# Side-chain replacements in a nanobody designed against a nucleotidyltransferase

The target is a polymerase beta nucleotidyltransferase domain-containing protein from Candidatus Wolfebacteria.

Target sequence: MDEALIILFGSRAKGTARESSDFDVAVLKDHPIDYFGSEFGDMLRFMSEKFHMPYDRIDLVDLFDASPLLWHEAATHGKLLQGIEGQFVGFKIRAWKRFMGAQKLYRMRFTHLAEKMKTFT

Starting nanobody, numbered sequentially along the chain: QVQLVESGGGLVQAGGSLRLSCAASGRTFSIYKMGWFRQAPGKERESVAAINWSSGDTHYADSVKGRFTISRDNSKNTVYLQMNSLKPEDTAVYYCAAEAKDGGPRRSTRLYWGQGTQVTVSS

Predicted starting complex, target first:
């Protein structure tokens, strides 16, 4: 049973890719990808065989500890290649919450700084 | 973007030694691991050795354990592979690889590859 979400994103998912463009593939597991073990090679082989992606043009990125911006990019125009649809919906909701939370924090910092500047003038 | 430059490959007789080097460069990045993969003709690329950048912990493929030694110089963002007691089955293209986080706004962690260096072990 495959416990991962595997998501095509980037230019290929947005329809802006050139023929020579890499395939941007995001992976979300319950653990970080072991790039130096067999897990990475197994995932590349799976994608190459199942989705006919050229092995040397797959750009695989790990979402496990990724920033809200990367989660947002994968969620906004991402296309689920492998995984449970309900988990993908949950991922998109979490990505949106993380992204909005990051924006809210920046807005709060600007407001605080603006109020601080008023008290000095 | 991280760039990796390998050096040190070549032709050597069985039982001989080679030392590979790989330097990481580019814009702001944080290295988590570096290591080496190899690919023989008609075979899939396989992990050979890896080193955790902060702790110095190492890992080796069973086929090279006791013969190869990975080391690092954090100040130069460089990893080394000392290959001793070389065998004809060690013949392959050796690729440096780095698991690194880009310092840009995405802050993505991914695996970066070097161009590869040929190691040929003659009997």
């Amino acid at each position: 049973m495959d416990e991962a979400l595997i998501i095509l994103f980037g230019s290929r998912a947005k329809g802006t890719a050139r023929e020579s463009s890499d395939f941007d593939v995001a992976v979300l597991k319950d653990h970080p990808i072991d790039y130096f073990g067999s897990e990475f090679g197994d995932m590349l082989r799976f994608m190459s065989e199942k989705f006919h992606m050229p092995y040397d043009r797959i750009d695989l990125v790990d979402l496990f500890d990724a920033s809200p911006l990367l989660w947002h990019e994968a969620a906004t125009h991402g296309k689920l290649l492998q995984g449970i649809e309900g988990q993908f919906v949950g991922f998109k909701i979490r990505a949106w919450k993380r992204f909005m939370g990051a924006q809210k924090l920046y807005r709060m910092r600007f407001t605080h700084l603006a109020e601080k500047m008023k008290t000095f003038t | 973007q991280v760039q990796l430059v390998e050096s040190g490959g070549g032709l050597v007789q069985a039982g001989g030694s080679l030392r590979l080097s790989c330097a990481a460069s580019g814009r702001t990045f944080s290295i988590y691991k570096m290591g080496w993969f190899r690919q023989a003709p008609g075979k899939e690329r396989e992990s050979v050795a890896a080193i955790n950048w902060s702790s110095g912990d190492t890992h080796y493929a069973d086929s090279v354990k006791g013969r190869f030694t990975i080391s690092r110089d954090n100040s130069k963002n460089t990893v080394y592979l000392q290959m001793n007691s070389l065998k004809p089955e060690d013949t392959a293209v050796y690729y440096c690889a780095a698991e690194a986080k880009d310092g840009g706004p995405r802050r993505s962690t991914r695996l970066y590859w070097g161009q590869g260096t040929q190691v040929t072990v003659s009997s």

All structures and effects described here are predicted, and none rests on a binding measurement.

## Design 1: R106N

Binder R106, in CDR3, forms a salt bridge with target E73, lies against L69 and hydrogen-bonds through its backbone to S67. Within the binder, the R106N change is not predicted to alter affinity appreciably. The asparagine trades these contacts for one with target L70, suggesting that the salt bridge is dispensable. The starting design is kept.

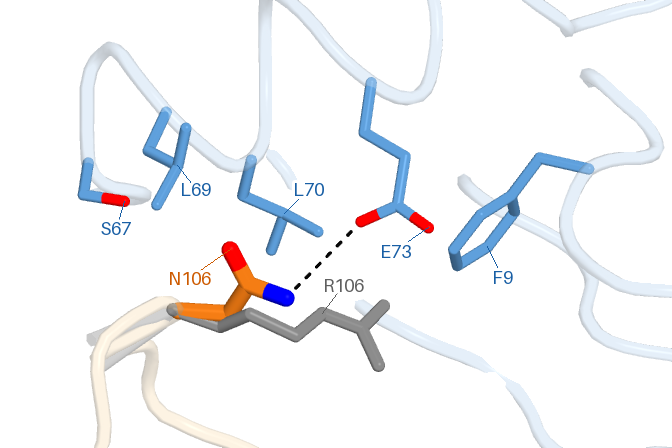
R106N near target S67, L69, L70 and E73, with the old side chain gray, the new one orange and target residues blue. These views use one predicted model apiece and draw its polar contacts as dashes; some don't hold up in repeat predictions, and the text doesn't count them.

## Design 2: L111Y

Binder L111, in CDR3, rests against the aromatic cluster of target Y35, F36 and F40. Predicted effect on affinity, L111Y: detrimental. No reliable bound arrangement emerges, possibly because a rigid tyrosine ring cannot fit where leucine does. L111 stays.

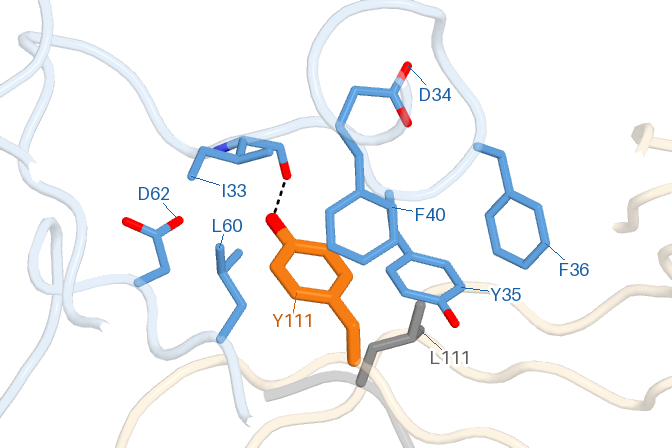
L111Y beside target Y35, F36 and F40.

## Design 3: A97I

Binder A97, at the base of CDR3, contacts target F36. Relative to the best design so far, A97I is expected to render the binder less potent at binding the target. The complex cannot be modelled with confidence. The larger, branched side chain may take up space that F36 needs, and A97 is retained.

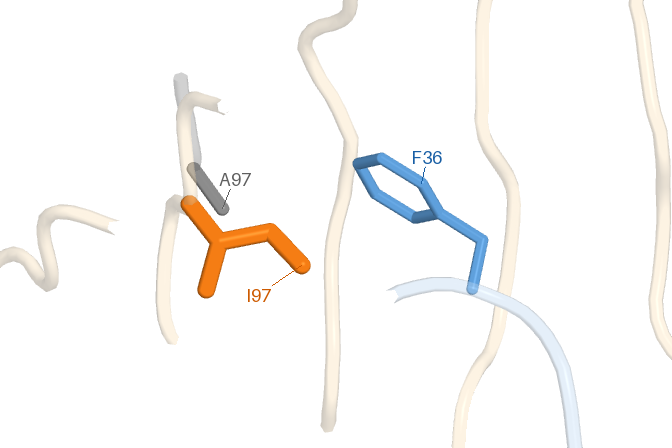
A97I next to target F36.

## Design 4: R107A

Binder R107, in CDR3, only grazes target S67. The R107A change is predicted to increase affinity. The backbone of A107 hydrogen-bonds to that of S67, while target D65 gains a salt bridge with binder K101 and a hydrogen bond with binder T109. Removing a long, poorly engaged side chain probably lets the loop settle closer. This becomes the best design so far.

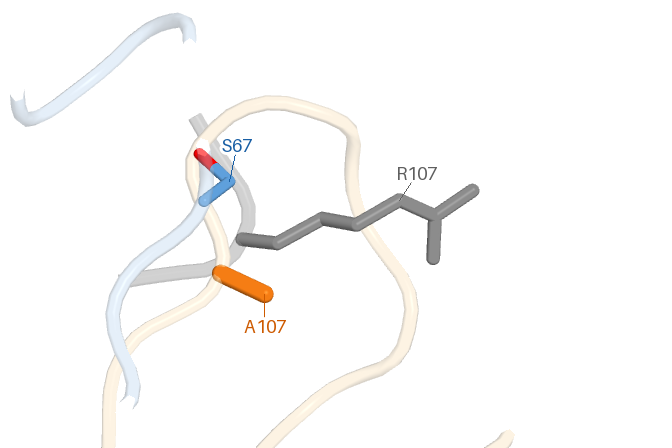
R107A next to target S67.

## Design 5: T109V

Binder T109, in CDR3, hydrogen-bonds to target D65 and, through its backbone, to Y35. Effect on affinity, T109V: essentially none expected. Valine, similar in shape but lacking the hydroxyl, only brushes target Y35 and D62, and binder K101 loses its salt bridge. New hydrogen bonds from binder E99 and A107 to target Y35 and S67, respectively, may compensate. T109 is kept.

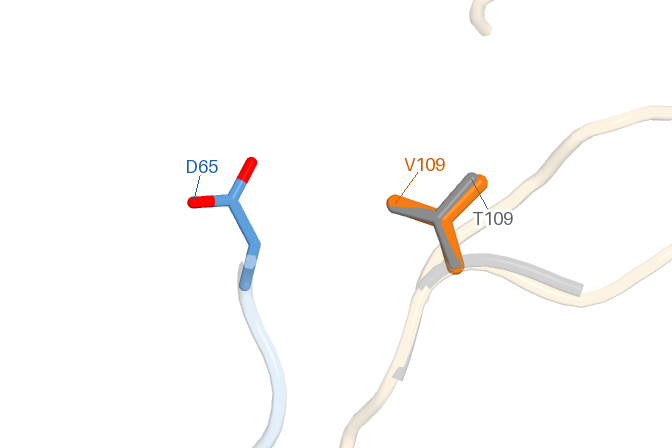
T109V near target D65.

## Design 6: P105D

Binder P105, in CDR3, hydrogen-bonds through its backbone to target S67. In the model, P105D leaves the binder about as potent at binding as the best design so far. Aspartate keeps that bond and adds no contact, consistent with an interaction that needs no particular side chain. The replacement is not adopted.

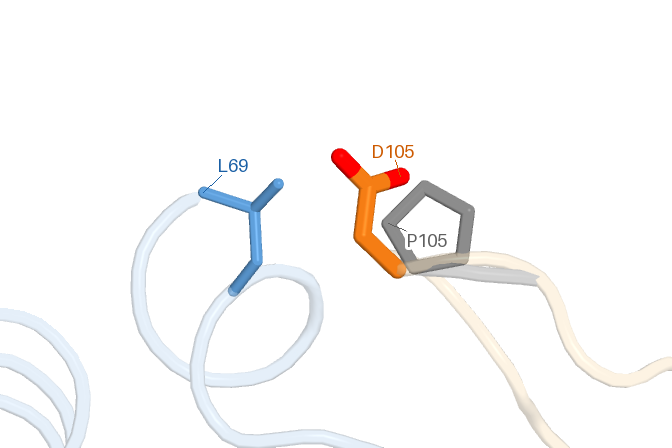
P105D near target L69.

## Design 7: K33R

Binder K33, in CDR1, pairs its charge with target D34 and lies along F36. The K33R change is predicted to leave affinity about the same. Arginine preserves both interactions, presumably because it too carries a positive charge on a long aliphatic stem. K33 stays.

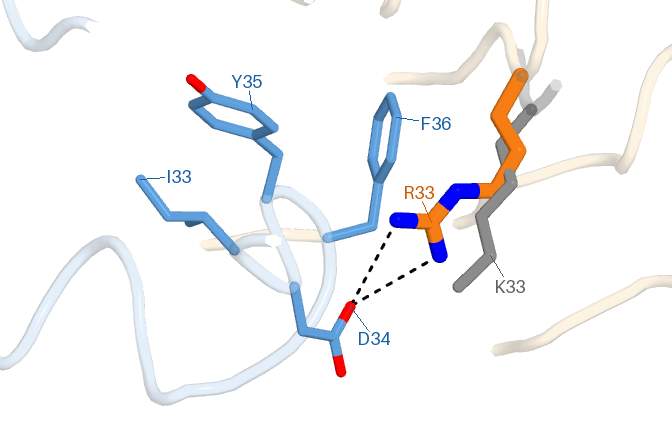
K33R beside target D34 and F36.

## Design 8: P105L and L111I

Binder P105 offers a backbone hydrogen bond to target S67, and binder L111 contacts target Y35, F36 and F40. Predicted effect on affinity, P105L with L111I: beneficial. L105 keeps the bond and reaches target Y106. I111 holds Y35 and F40 but releases F36, and binder E99 gains a hydrogen bond to the Y35 backbone. Added hydrophobic contact or a better fit at the aromatic cluster could be responsible, but the two replacements cannot be separated here. Both are carried forward.

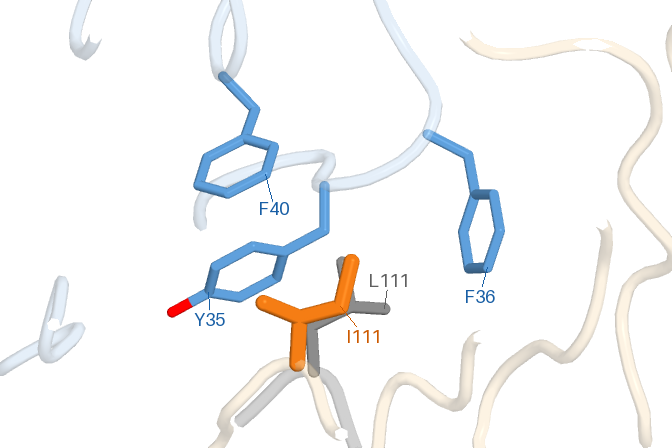
L111I among target Y35, F36 and F40.

## Design 9: A107R

Binder A107 shares a main-chain hydrogen bond with target S67. Relative to the best design so far, restoring arginine is expected to render the binder far less potent at binding. R107 merely skims target D65, A66 and S67, while binder E99 loses its bond to Y35 and binder K101 and T109 lose contacts with D65. As design 4 suggests, a long side chain here seems to unseat the loop. A107 is retained.

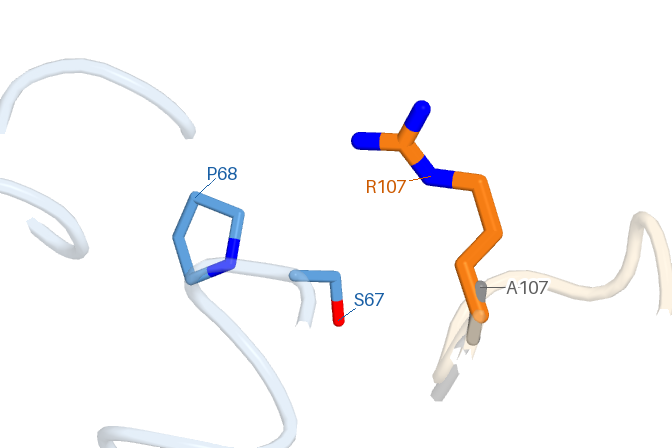
A107R beside target S67 and P68.

## Design 10: Y32K

Binder Y32, in CDR1, makes only marginal contact with target D65. The Y32K change is not predicted to shift affinity appreciably. Lysine forms a salt bridge with D65, but the backbone of binder T109 loses its bond to the same residue, so gain and loss may cancel. Y32 is kept.

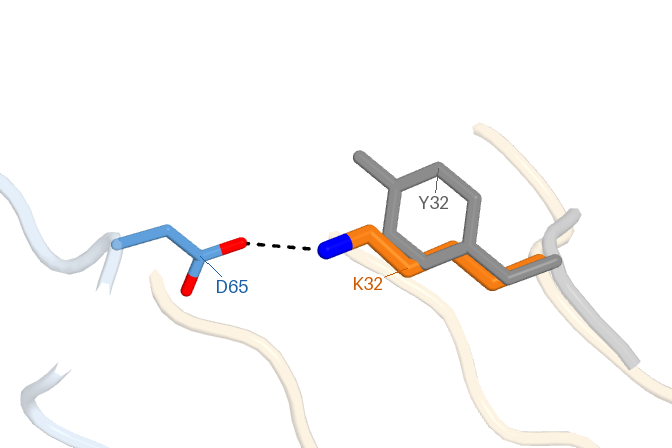
Y32K near target D65.

## Design 11: L105N and A107P

Binder L105 contacts target Y106, and the backbones of both L105 and binder A107 bond to target S67. Predicted effect on affinity, L105N with A107P: strongly detrimental. Both bonds and the Y106 contact disappear, and binder E99, K101 and S108 also lose contacts. Proline cannot donate a backbone hydrogen bond and asparagine is poorly suited to hydrophobic packing, so either may contribute. Neither is adopted.

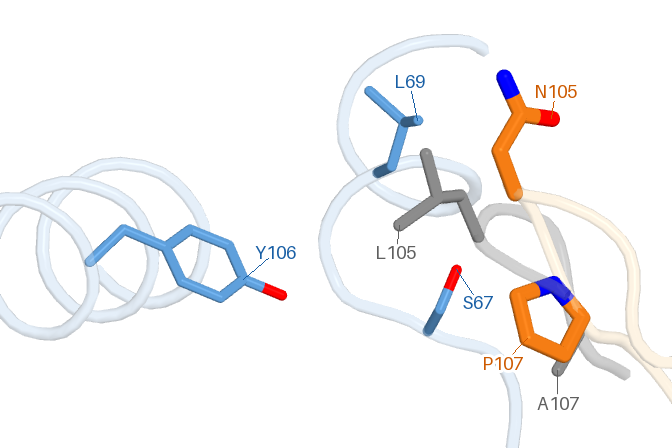
A107P and L105N near target S67, L69 and Y106.

## Design 12: K33V and A107G

Binder K33 engages target D34 and F36, while binder A107 bonds to the backbone of target S67. Together, K33V and A107G are expected to render the binder much less potent at binding than the best design so far. No dependable binding geometry is found. Valine cannot form the salt bridge and glycine may loosen the loop, but their individual effects are unknown. Both are discarded.

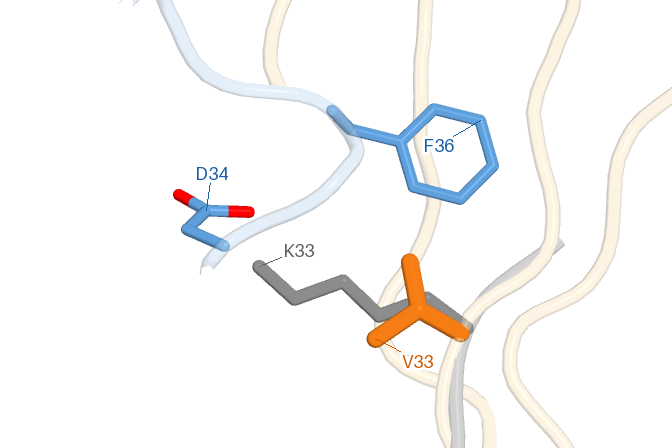
K33V laid onto the earlier design's pose, beside target D34 and F36.

## Design 13: M34Y and I111L

Binder M34, in CDR1, lies at the edge of contact with target F36, and binder I111 rests on target Y35 and F40. The combined M34Y and I111L change is predicted to decrease affinity. Y34 remains peripheral and L111 regains F36, but binder E99 and T109 lose hydrogen bonds to target Y35 and D65, respectively. The E99 bond has come and gone with I111, hinting that isoleucine helps position the loop, although M34Y could also be responsible. Neither replacement is kept.

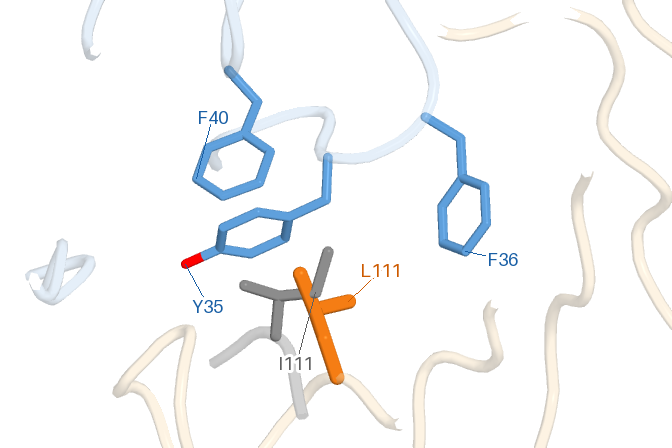
I111L among target Y35, F36 and F40.

## Design 14: S108L

Binder S108, in CDR3, sits against target A66. Predicted effect on affinity, S108L: strongly detrimental. Leucine reaches target V61 and L70, yet binder E99 loses its bond to Y35 and binder K101 its packing against D65. The added bulk probably displaces the loop, costing more than the hydrophobic contacts return. S108 stays.

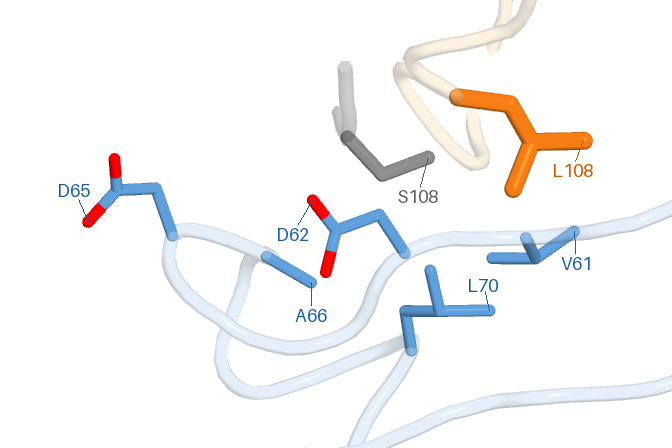
S108L among target V61, D62, A66 and L70.

## Design 15: S108G

Binder S108, which contacts target A66, is now replaced by glycine. Relative to the best design so far, S108G is expected to render the binder more potent at binding. Glycine itself makes only faint contacts. Neighboring T109, however, now leans on target Y35 and exchanges its backbone bond to D65 for one to the D62 backbone, and binder R110 meets target V61. Together with design 14, this suggests a tight space in which having no side chain lets the loop approach the target strand. S108G is carried forward.

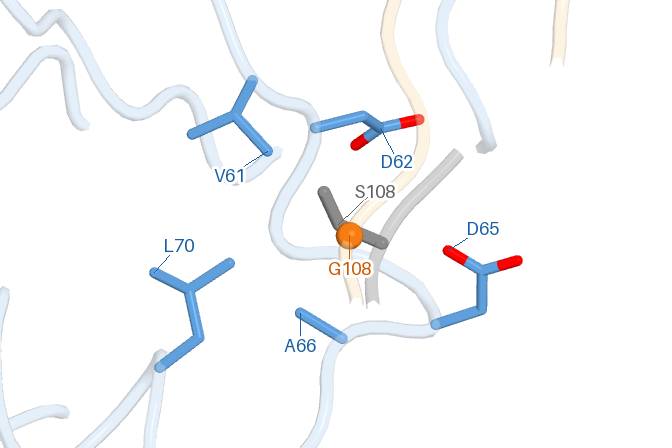
S108G among target V61, D62, A66 and L70.

## Design 16: R110L

Binder R110, in CDR3, forms a salt bridge with target D59 and lies against V61. The R110L change is predicted to decrease affinity sharply. Leucine keeps the V61 contact but cannot pair with D59. Binder R106 also loses packing against target L69 and E73, and binder T109 against Y35, so the salt bridge probably anchors the wider loop. R110 is retained.

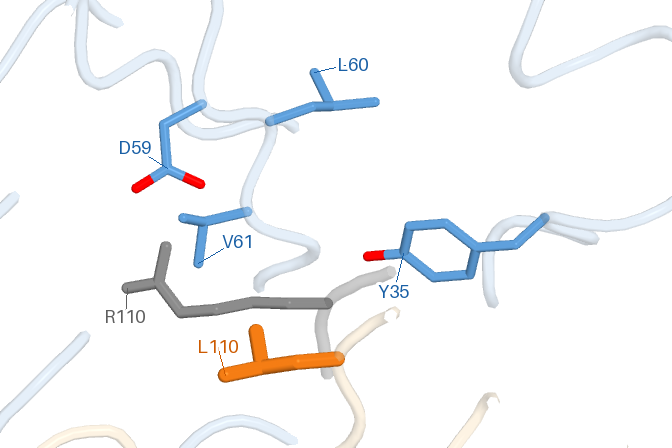
R110L beside target D59 and V61.

## Design 17: E99K and K101R

In CDR3, binder E99 contacts target Y35 and bonds to its backbone, despite lying near the like-charged D34. Binder K101 contacts target D65 and bonds to its backbone. Predicted effect on affinity, E99K with K101R: strongly detrimental. K99 bonds to the backbone of target I33 instead, R101 adds a salt bridge with D65, and binder T109 loses its packing against Y35. The charges look better matched, so these contacts do not readily explain the size of the loss, and neither replacement can be singled out. Both are discarded.

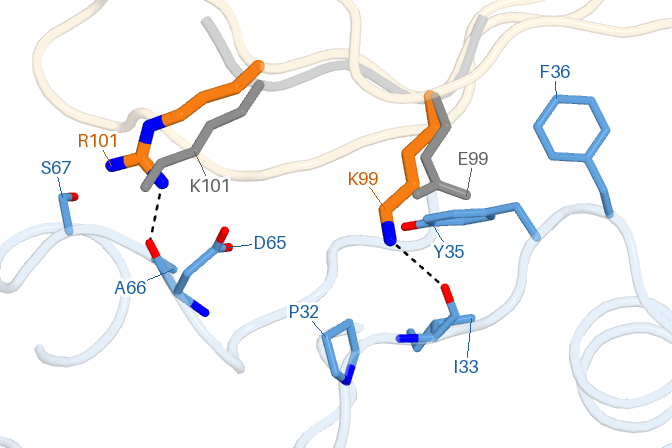
E99K and K101R near target I33, Y35 and D65.

## What the target wants from a binder

The best design overall is design 15, which carries P105L, R107A, S108G and L111I. Its interface is modelled with confidence, and it is predicted to bind far better than the starting nanobody.

Final sequence: QVQLVESGGGLVQAGGSLRLSCAASGRTFSIYKMGWFRQAPGKERESVAAINWSSGDTHYADSVKGRFTISRDNSKNTVYLQMNSLKPEDTAVYYCAAEAKDGGLRAGTRIYWGQGTQVTVSS

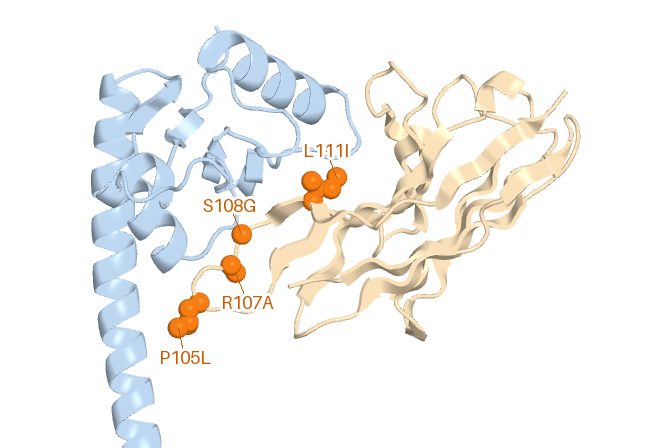
The final complex, with the target pale blue, the binder pale orange and side chains that differ from the start as orange spheres.

The predictions favor a CDR3 that lies close against target D62 to S67 and forms backbone hydrogen bonds there. This calls for small binder residues, alanine at 107 and glycine at 108. Leucine at 105, reaching target Y106, and isoleucine at 111, against target Y35 and F40, are favored as a pair. Target F36 is surrounded by binder K33, F37, A50 and A97, and the predictions favor keeping position 97 small.

Among charged contacts, the clearest predicted preference is for binder R110 opposite target D59. Lysine and arginine serve equally at 33, opposite target D34, and E99 and K101 are best left together as they are. Positions 32, 106 and 109 each tolerate the replacement tried.

The predictions argue against added bulk at binder positions 97, 107, 108 and 111, and against removing the charge at 110. They also give little reason to pursue a new salt bridge or hydrophobic contact at the expense of the loop's existing fit.